# Substitutions in an antibody Fv against an ArsR/SmtB family transcription factor

The target was an ArsR/SmtB family transcription factor from Gammaproteobacteria, with the sequence: MSLPTSESLCSPQLFFKALAEPTRLKIILLLFKKTELCVCDFTQVFAMEQPRISRYLAELKGFDLIVGERRGKWVYYRLNINAGDWRYDVIQTTLAQQADFIKTELATLLSADNCC

The starting Fv, numbered sequentially along its heavy (H:) and light (L:) chains, was: VH: QVQLPESGPRLVKPSETLSLTCSVSGEPMYYVHDQWTWIRQHPGKGLEWIGNIDVIEMTNYSPSLKTRLTISIDTSKNQFYLRLNSATAADTAVYYCARMKGHIGDGGGRFNRIDVWGQGTTVTVSS VL: DIVMTQSPLSLPVTPGEPASISCRSSQSLLKYRGPQQLDWYLQKPGQSPQLLIYLVSKRYSGVPDRFSGSGSGTYFTLKISRVEAEDVGVYYCMQSNQLPYTFGQGTKVEIK

Here is the predicted structure of the unmutated complex.
């Protein structure tokens, strides 16, 4: 079994595989709408412990779909997908047509104090 | 070519609800980062941002109007709406609908700008 | 709220000469990531406003190169290198760095 190449990380199959898990998909949709979020935003939104959230983020980072940046003691994440990328349009259409999928999570983000 | 005509009653009595419709043509309401926006301009005065809505129905309201203000959207009709309850003479203004085009920059920062304005409609609140 | 303060509020100009309008914000518009969201709009007499400059210094499509924007932090400037008669109207700066979005009071540019 050979290791994936950089070309396979951009493949449609790997992209949709990354999004096939509900929590990973929600993280991607939330980052698409809110531009950047930190780990504690995700712990509040999903009501999960930080180590579990960090595993999902590490998986998405492994798919090359997000990048993290440390600011003090917190890491902030954003999408590694720009306008003009076909994956941008897939995420855009998904959120525009299926916003109810993250309705609860969005409501929590809008009502919560900034924890970072 | 995107156009944003405003429509609604031009005269509103005090204590009644000011209601306006913005009909969007030229492009569908699609991108979740676009902010469908209301701005007003009092007679002889400057511009005031009132609030906005996006296609997933997230709203932001000016704090000074928030208790009286409702903005709604119907993407199937390509329209968004303004309701301002309990109108007073201080609400007399030209009302503009506008599109704030949303974009995520190369560095990951979000930015927006008003790239399209409606023609404006004058609403007078008077007994 | 970020208060935007323009100076001058009235600017009589002679065609062919330069003009300069300043805009001050009550809070810095610098961000950890991404550009400062400071825009300039022109409202010509009897018209809706139109975008001239966004992100401090970027000219919008179709805007003549005699218009330029600059600044950072709390102080921003719109310059017209050579004023033309069609440039009359009211100029507004606007910040969309944070809610609520706010405009300056406007600068009325007139031919003297």
């Amino acid at each position: 079994m050979s290791l994936p190449t950089s070309e396979s990380l951009c493949s449609p199959q790997l992209f949709f595989k990354a999004l096939a898990e509900p929590t990973r998909l929600k993280i991607i949709l939330l980052l698409f709408k809110k531009t950047e979020l930190c780990v504690c935003d995700f712990t509040q939104v999903f009501a999960m412990e930080q180590p579990r959230i960090s595993r999902y983020l590490a998986e998405l980072k492994g798919f090359d779909l997000i990048v993290g940046e440390r600011r003090g003691k917190w890491v902030y994440y954003r999408l590694n997908i720009n306008a003009g990328d076909w994956r941008y349009d897939v995420i855009q259409t998904t959120l525009a047509q299926q916003a109810d999928f993250i309705k609860t999570e969005l409501a929590t983000l809008l009502s919560a104090d900034n924890c970072c | 070519q995107v156009q944003l005509p405003e429509s609604g009653p031009r005269l509103v009595k005090p204590s009644e609800t000011l209601s306006l419709t913005c009909s969007v043509s030229g492009e569908p309401m699609y991108y979740v980062h676009d902010q469908w926006t209301w701005i007003r301009q009092h007679p002889g005065k400057g511009l005031e941002w009132i609030g906005n809505i996006d296609v997933i129905e997230m709203t932001n309201y000016s704090p000074s109007l928030k208790t009286r203000l409702t903005i709604s959207i119907d993407t199937s009709k390509n329209q968004f709406y303004l309701r301002l309850n309990s109108a007073t003479a201080a609400d007399t203004a030209v009302y503009y609908c506008a599109r704030m085009k949303g974009h995520i920059g190369d560095g990951g920062g979000r930015f927006n700008r008003i790239d399209v304005w409606g023609q404006g409609t004058t609403v007078t609140v008077s007994s | 709220d970020i208060v935007m303060t323009q100076s001058p509020l009235s600017l009589p100009v002679t065609p062919g000469e330069p003009a300069s309008i300043s805009c001050r914000s009550s809070q810095s518009l610098l961000k950890y990531r991404g550009p400062q969201q400071l825009d300039w709009y022109l409202q010509k007499p009897g018209q809706s406003p139109q975008l001239l400059i966004y992100l401090v210094s970027k000219r919008y499509s179709g805007v003549p190169d005699r218009f330029s924007g600059s600044g950072s932090g709390t102080y921003f400037t719109l310059k017209i290198s050579r004023v033309e008669a069609e440039d009359v109207g009211v100029y507004y700066c606007m910040q969309s760095n944070q809610l609520p979005y706010t405009f300056g009071q406007g600068t009325k540019v007139e031919i003297k």

All structures and binding outcomes reported here were computed, and none was measured experimentally.

## H:D54Y/H:I56V/H:I104S

In CDR-H2 of the starting design, H:Asp54 formed a salt bridge with target Lys33, and H:Ile56 packed against target Lys33, Leu95 and Ala99. H:Ile104, in CDR-H3, had no steady contact. With all three replaced, predicted binding was far weaker, and the starting design remained the incumbent. The variant could not be placed reliably on the target. Loss of the charge pair was a plausible cause, although the substitutions could not be separated here.

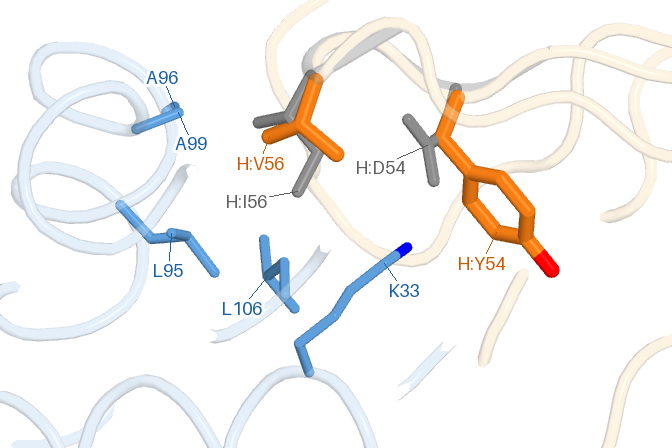
H:I56V and H:D54Y laid onto the incumbent's pose, with old side chains in gray, new ones in orange, and target Lys33, Leu95, Ala96, Ala99 and Leu106 in blue. Throughout, dashed lines are the polar contacts of just the one model drawn; a bond that most other predictions lack is treated as absent in the text.

## H:D54W/L:Y32R

Tryptophan replaced the salt-bridging H:Asp54, and arginine replaced L:Tyr32, a CDR-L1 residue that hydrogen-bonded to target Glu69 and lay against both Glu69 and Arg71. The pair was far inferior by the score and gave no dependable complex. Tryptophan could not preserve the salt bridge, and the new arginine may have been repelled by target Arg71. Either could have been responsible.

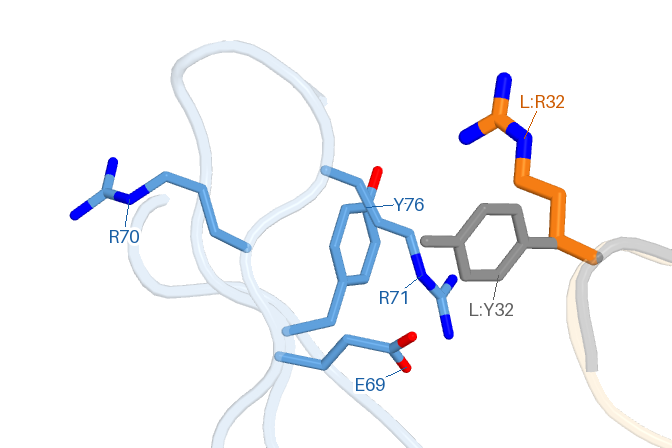
L:Y32R laid onto the incumbent's pose, near target Glu69, Arg70, Arg71 and Tyr76.

## H:Y31V

H:Tyr31, in CDR-H1, rested against Gln92 on a target helix. Its replacement by valine was predicted to diminish binding. Valine only grazed Gln92, which also lost its backbone hydrogen bond with H:Tyr30 and its packing with H:Val32. A new salt bridge between L:Arg33 and target Glu36 did not compensate. The aromatic ring probably helped seat this whole stretch of the loop.

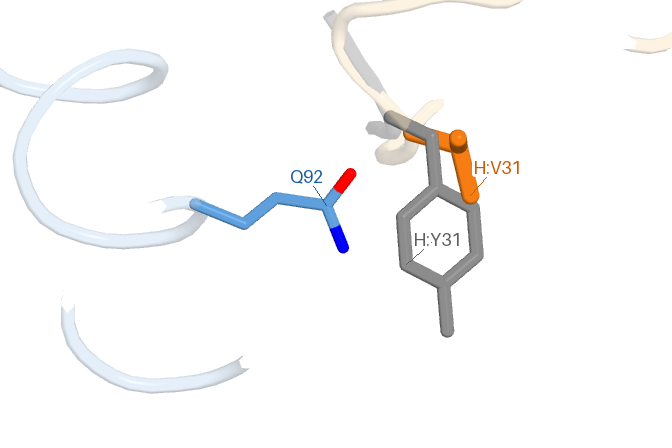
H:Y31V beside target Gln92.

## H:V32E

H:Val32 nestled among target Phe32, Gln92, Leu95 and Ala96 and made backbone hydrogen bonds to target Lys33 and Gln92. Glutamate in its place made predicted binding much weaker, and no reliable pose emerged. The likely penalty was that of stripping water from a carboxylate to bury it in a largely nonpolar site.

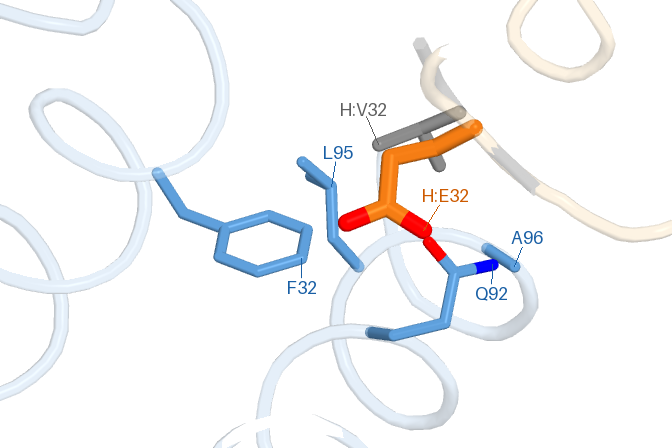
H:V32E laid onto the incumbent's pose, among target Phe32, Gln92, Leu95 and Ala96.

## H:D54Y

This variant changed only H:Asp54, the partner of target Lys33, to tyrosine. It was far inferior by the score, and its placement was uncertain. This substitution alone was therefore sufficient for a loss like that of the first variant, presumably because a bulky neutral ring could not stand in for a compact carboxylate.

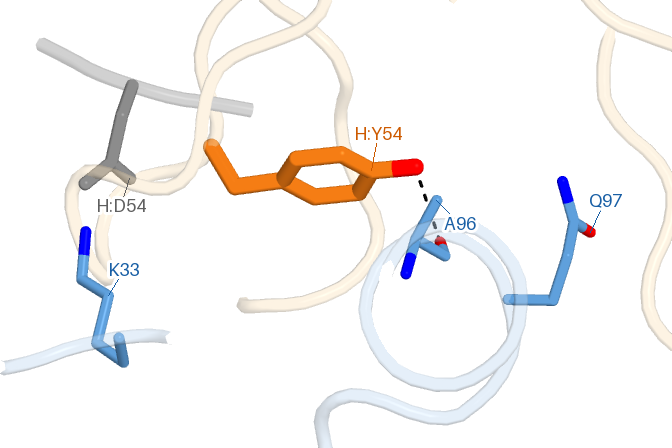
H:D54Y with target Lys33, Ala96 and Gln97.

## H:Y30S

H:Tyr30, in CDR-H1, packed against target Gln92, made a backbone hydrogen bond to it, and hydrogen-bonded to target Thr93. Serine left predicted binding essentially unchanged and was not adopted. Only the backbone bond survived at this position, while H:Tyr31 gained packing and a hydrogen bond with target Tyr88. The lost contacts were either worth little or offset by the new ones.

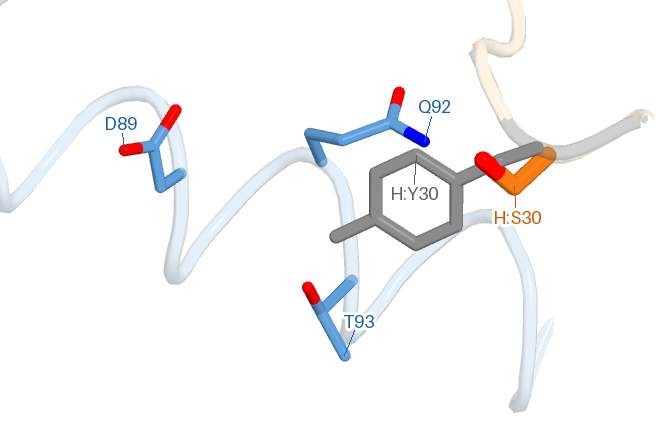
H:Y30S near target Asp89, Gln92 and Thr93.

## H:V32F

Phenylalanine replaced H:Val32 in the site formed by target Phe32, Gln92, Leu95 and Ala96. It was predicted to diminish binding sharply, leaving no trustworthy pose. Since the residue remained hydrophobic, size was the probable difficulty. Taken with the glutamate variant, this suggested a site suited to a side chain both small and nonpolar.

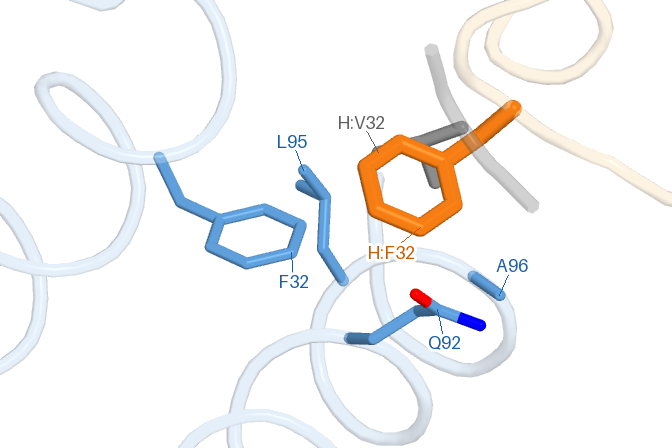
H:V32F among target Phe32, Gln92, Leu95 and Ala96.

## H:Y30D/H:D54N

Aspartate replaced H:Tyr30, which touched target Gln92 and Thr93, and asparagine replaced H:Asp54 opposite target Lys33. Predicted binding was far weaker, and the contacts could not be assigned with confidence. Asparagine nearly matches aspartate in shape, which hinted that charge itself mattered at H:54, although the new acid at H:30 may also have contributed.

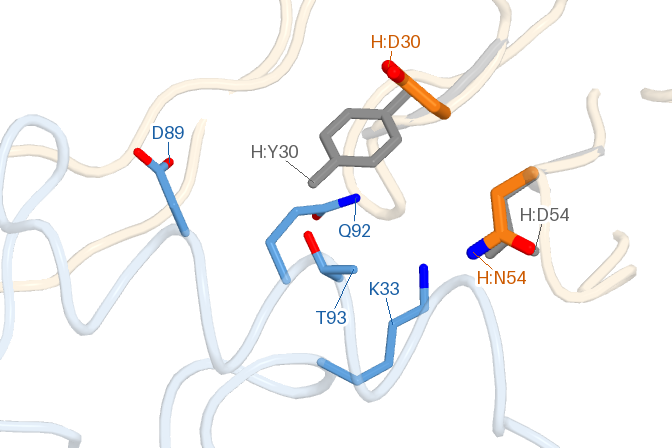
H:Y30D and H:D54N laid onto the incumbent's pose, with target Lys33, Asp89, Gln92 and Thr93.

## H:Y30F

Phenylalanine kept the ring with which H:Tyr30 met target Gln92 but lacked the hydroxyl available for bonding to target Thr93. The variant was superior by the score and became the incumbent. H:Phe30 retained the backbone hydrogen bond and spread its packing over target Gln92, Thr93 and Ala96, while H:Ile104 gained a backbone hydrogen bond to target Tyr88. This face of the helix appeared to reward nonpolar coverage more than the polar contact, which serine had also given up without net cost.

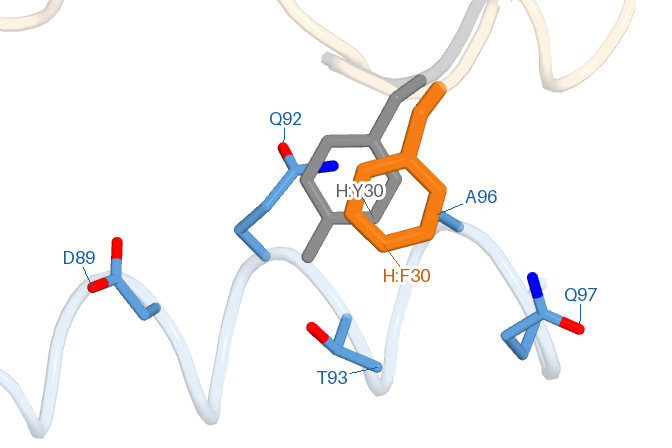
H:Y30F with target Asp89, Gln92, Thr93, Ala96 and Gln97.

## H:M58I/H:G105D/H:G107E

In the new incumbent, H:Met58 of CDR-H2 lay against target Lys33 and Leu110. In CDR-H3, H:Gly105 brushed target Asn82, and H:Gly107 made a backbone hydrogen bond to target Arg78. The three substitutions together were predicted to boost binding and were carried forward with H:Y30F.

H:Ile58 kept both of methionine's contacts and also reached target Leu106. Neither acidic residue held a steady contact, and hydrogen bonds from H:His33 and H:Ile104 to target Tyr88 disappeared. The branched, less flexible isoleucine may have fitted the leucines better, or the added negative charge may have suited the target's basic residues. No variant isolated either effect.

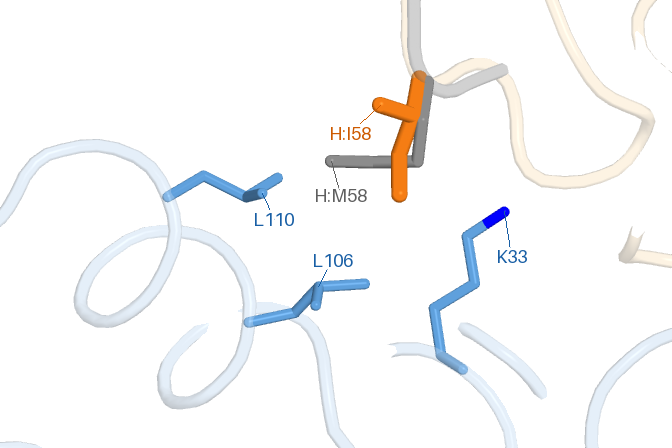
H:M58I with target Lys33, Leu106 and Leu110.

## L:Y60F

L:Tyr60, in CDR-L2, had no persistent contact with the target. Its phenylalanine variant was comparable by the score, so the incumbent stood. The new ring was equally uninvolved, which probably explained why removing the hydroxyl mattered so little.

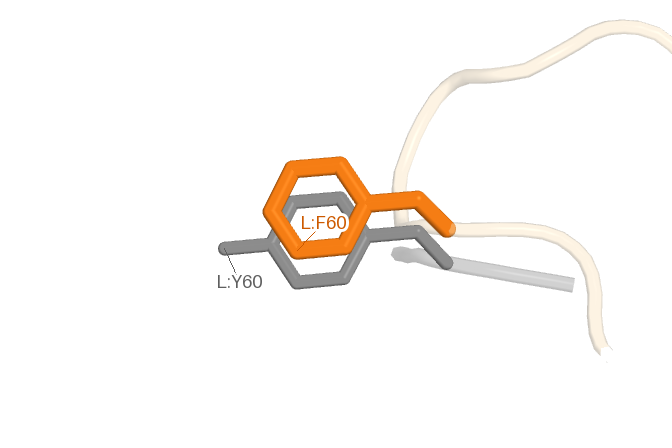
L:Y60F, with no target residue near enough to be drawn.

## H:H33G/H:I58E/H:R110G

H:His33, in CDR-H1, packed against target Phe32 and hydrogen-bonded to its backbone, while H:Arg110 of CDR-H3 leaned on target Thr35. Both became glycine, and glutamate replaced H:Ile58 beside target Lys33, Leu106 and Leu110. Predicted binding was much weaker, with no credible pose. Deleting two contacting side chains, loosening their loops and placing a charge against leucines were all possible causes.

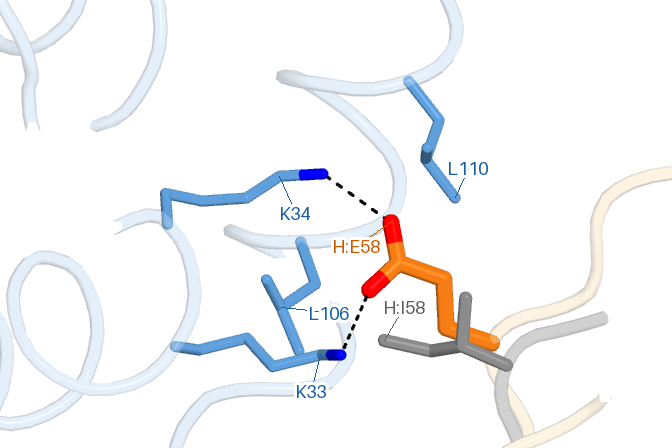
H:I58E with target Lys33, Lys34, Leu106 and Leu110.

## H:Y31R

Arginine replaced H:Tyr31, whose ring still lay against target Gln92. The variant was far inferior by the score and could not be positioned reliably. As with valine, loss of the broad aromatic surface was a likely cost, perhaps compounded here by positive charge and flexibility.

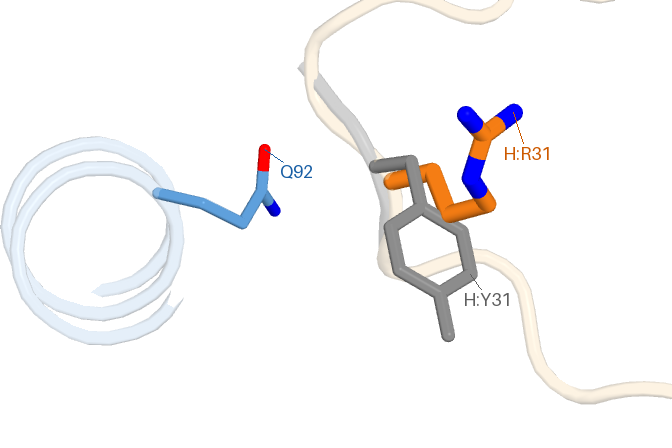
H:Y31R laid onto the incumbent's pose, beside target Gln92.

## H:Y31T/H:I58F/H:R110N

This variant altered three packing residues: H:Tyr31 on target Gln92, H:Ile58 on target Lys33, Leu106 and Leu110, and H:Arg110 on target Thr35. The combination was predicted to diminish binding. H:Thr31 scarcely reached Gln92, H:Phe58 lost Leu106, and H:Asn110 hydrogen-bonded to Thr35. Elsewhere, H:Phe30 gained contact with target Gln97, but H:Val32 lost its backbone bond to target Lys33. Threonine's short reach echoed that of valine at H:31, although its share of the loss remained unknown.

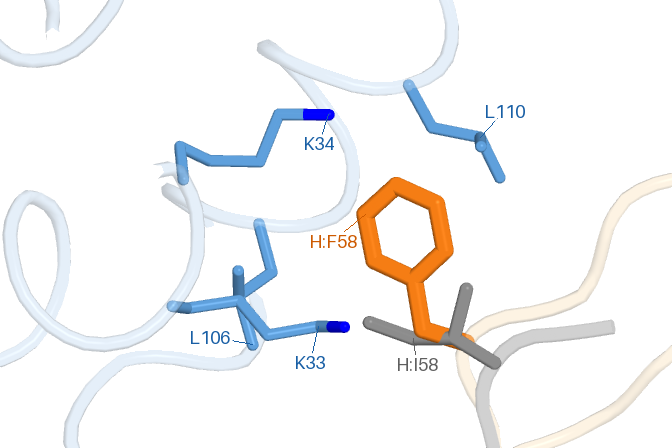
H:I58F with target Lys33, Lys34, Leu106 and Leu110.

## H:D106N/H:R110L

In CDR-H3, asparagine replaced H:Asp106, which had no steady contact, and leucine replaced H:Arg110 against target Thr35. Predicted binding was stronger, and both substitutions entered the incumbent. H:Leu110 maintained the packing on Thr35, H:Asn106 lightly touched target Asn82, and L:Tyr32 recovered a hydrogen bond to target Glu69 seen in the starting design. Leucine may have provided the packing without the cost of partly burying a charge, but these modest contact changes did not clearly explain the gain or assign it to one substitution.

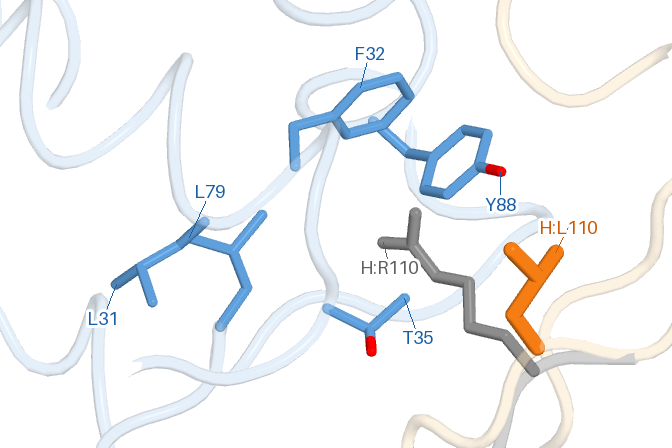
H:R110L with target Leu31, Phe32, Thr35, Leu79 and Tyr88.

## H:E107G/H:F111G/L:Q36L

In this incumbent, H:Glu107 made a backbone hydrogen bond to target Arg78, whereas H:Phe111 in CDR-H3 and L:Gln36 in CDR-L1 had no lasting contacts. Replacing all three left predicted binding about the same, and the variant was not retained. None of the new residues engaged the target steadily, but H:His33 regained a hydrogen bond to target Tyr88, possibly balancing the lost bond.

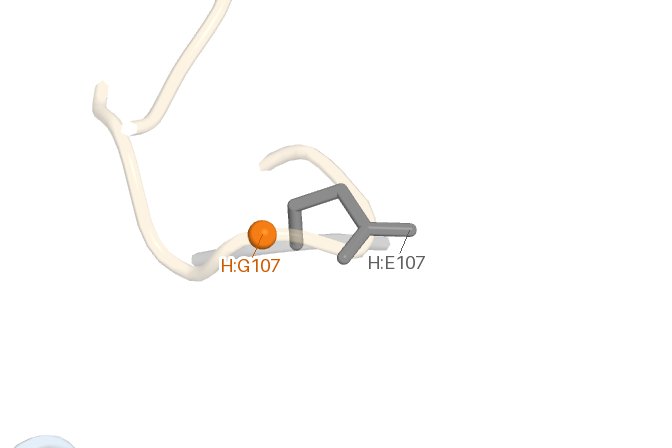
H:E107G, with no target residue close enough to be shown.

## H:D54Q/H:L110F/L:Y32H

These substitutions affected H:Asp54, paired with target Lys33; H:Leu110, resting on target Thr35; and L:Tyr32, lying against target Glu69 and Arg71. They were predicted to diminish binding greatly, and no reliable complex was obtained. The result matched every other variant lacking H:Asp54, again implicating the salt bridge without excluding harm from the other two changes.

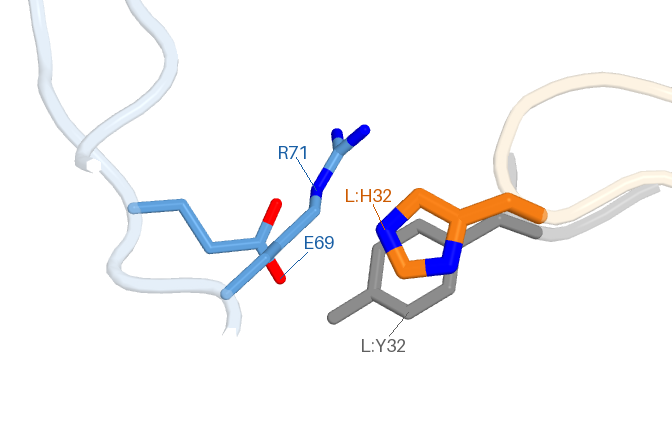
L:Y32H laid onto the incumbent's pose, beside target Glu69 and Arg71.

## The final design and the target's preferences

The best design carried H:Y30F/H:M58I/H:G105D/H:D106N/H:G107E/H:R110L. It was far superior to the start by the score and had a confidently predicted interface. Its sequence was: VH: QVQLPESGPRLVKPSETLSLTCSVSGEPMFYVHDQWTWIRQHPGKGLEWIGNIDVIEITNYSPSLKTRLTISIDTSKNQFYLRLNSATAADTAVYYCARMKGHIDNEGGLFNRIDVWGQGTTVTVSS VL: DIVMTQSPLSLPVTPGEPASISCRSSQSLLKYRGPQQLDWYLQKPGQSPQLLIYLVSKRYSGVPDRFSGSGSGTYFTLKISRVEAEDVGVYYCMQSNQLPYTFGQGTKVEIK

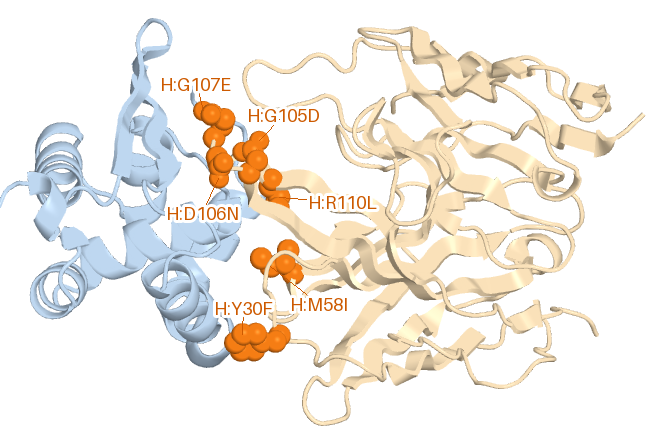
The final complex, with the target in pale blue, the Fv in pale orange, and side chains differing from the start as orange spheres.

The predictions favored a CDR-H1 closely fitted to target Phe32 and the helical stretch from Gln92 to Ala96. This meant a nonpolar ring at H:30, tyrosine at H:31 and a small hydrophobic residue at H:32, with H:His33 bonding to the target backbone. In CDR-H2, they favored aspartate at H:54 to pair with target Lys33.

Other preferences rested on combined substitutions and were less certain. The best model placed aliphatic side chains at H:56 against target Leu95 and Ala99, at H:58 against target Leu106 and Leu110, and at H:110 against target Thr35. It kept L:Tyr32 on target Glu69 and Arg71, with L:Arg33, which was never varied, bridging to target Glu36 and Glu69.

The predictions argued most clearly against replacing H:Asp54, adding charge or bulk at H:32, and exchanging the ring at H:31 for a short or basic side chain.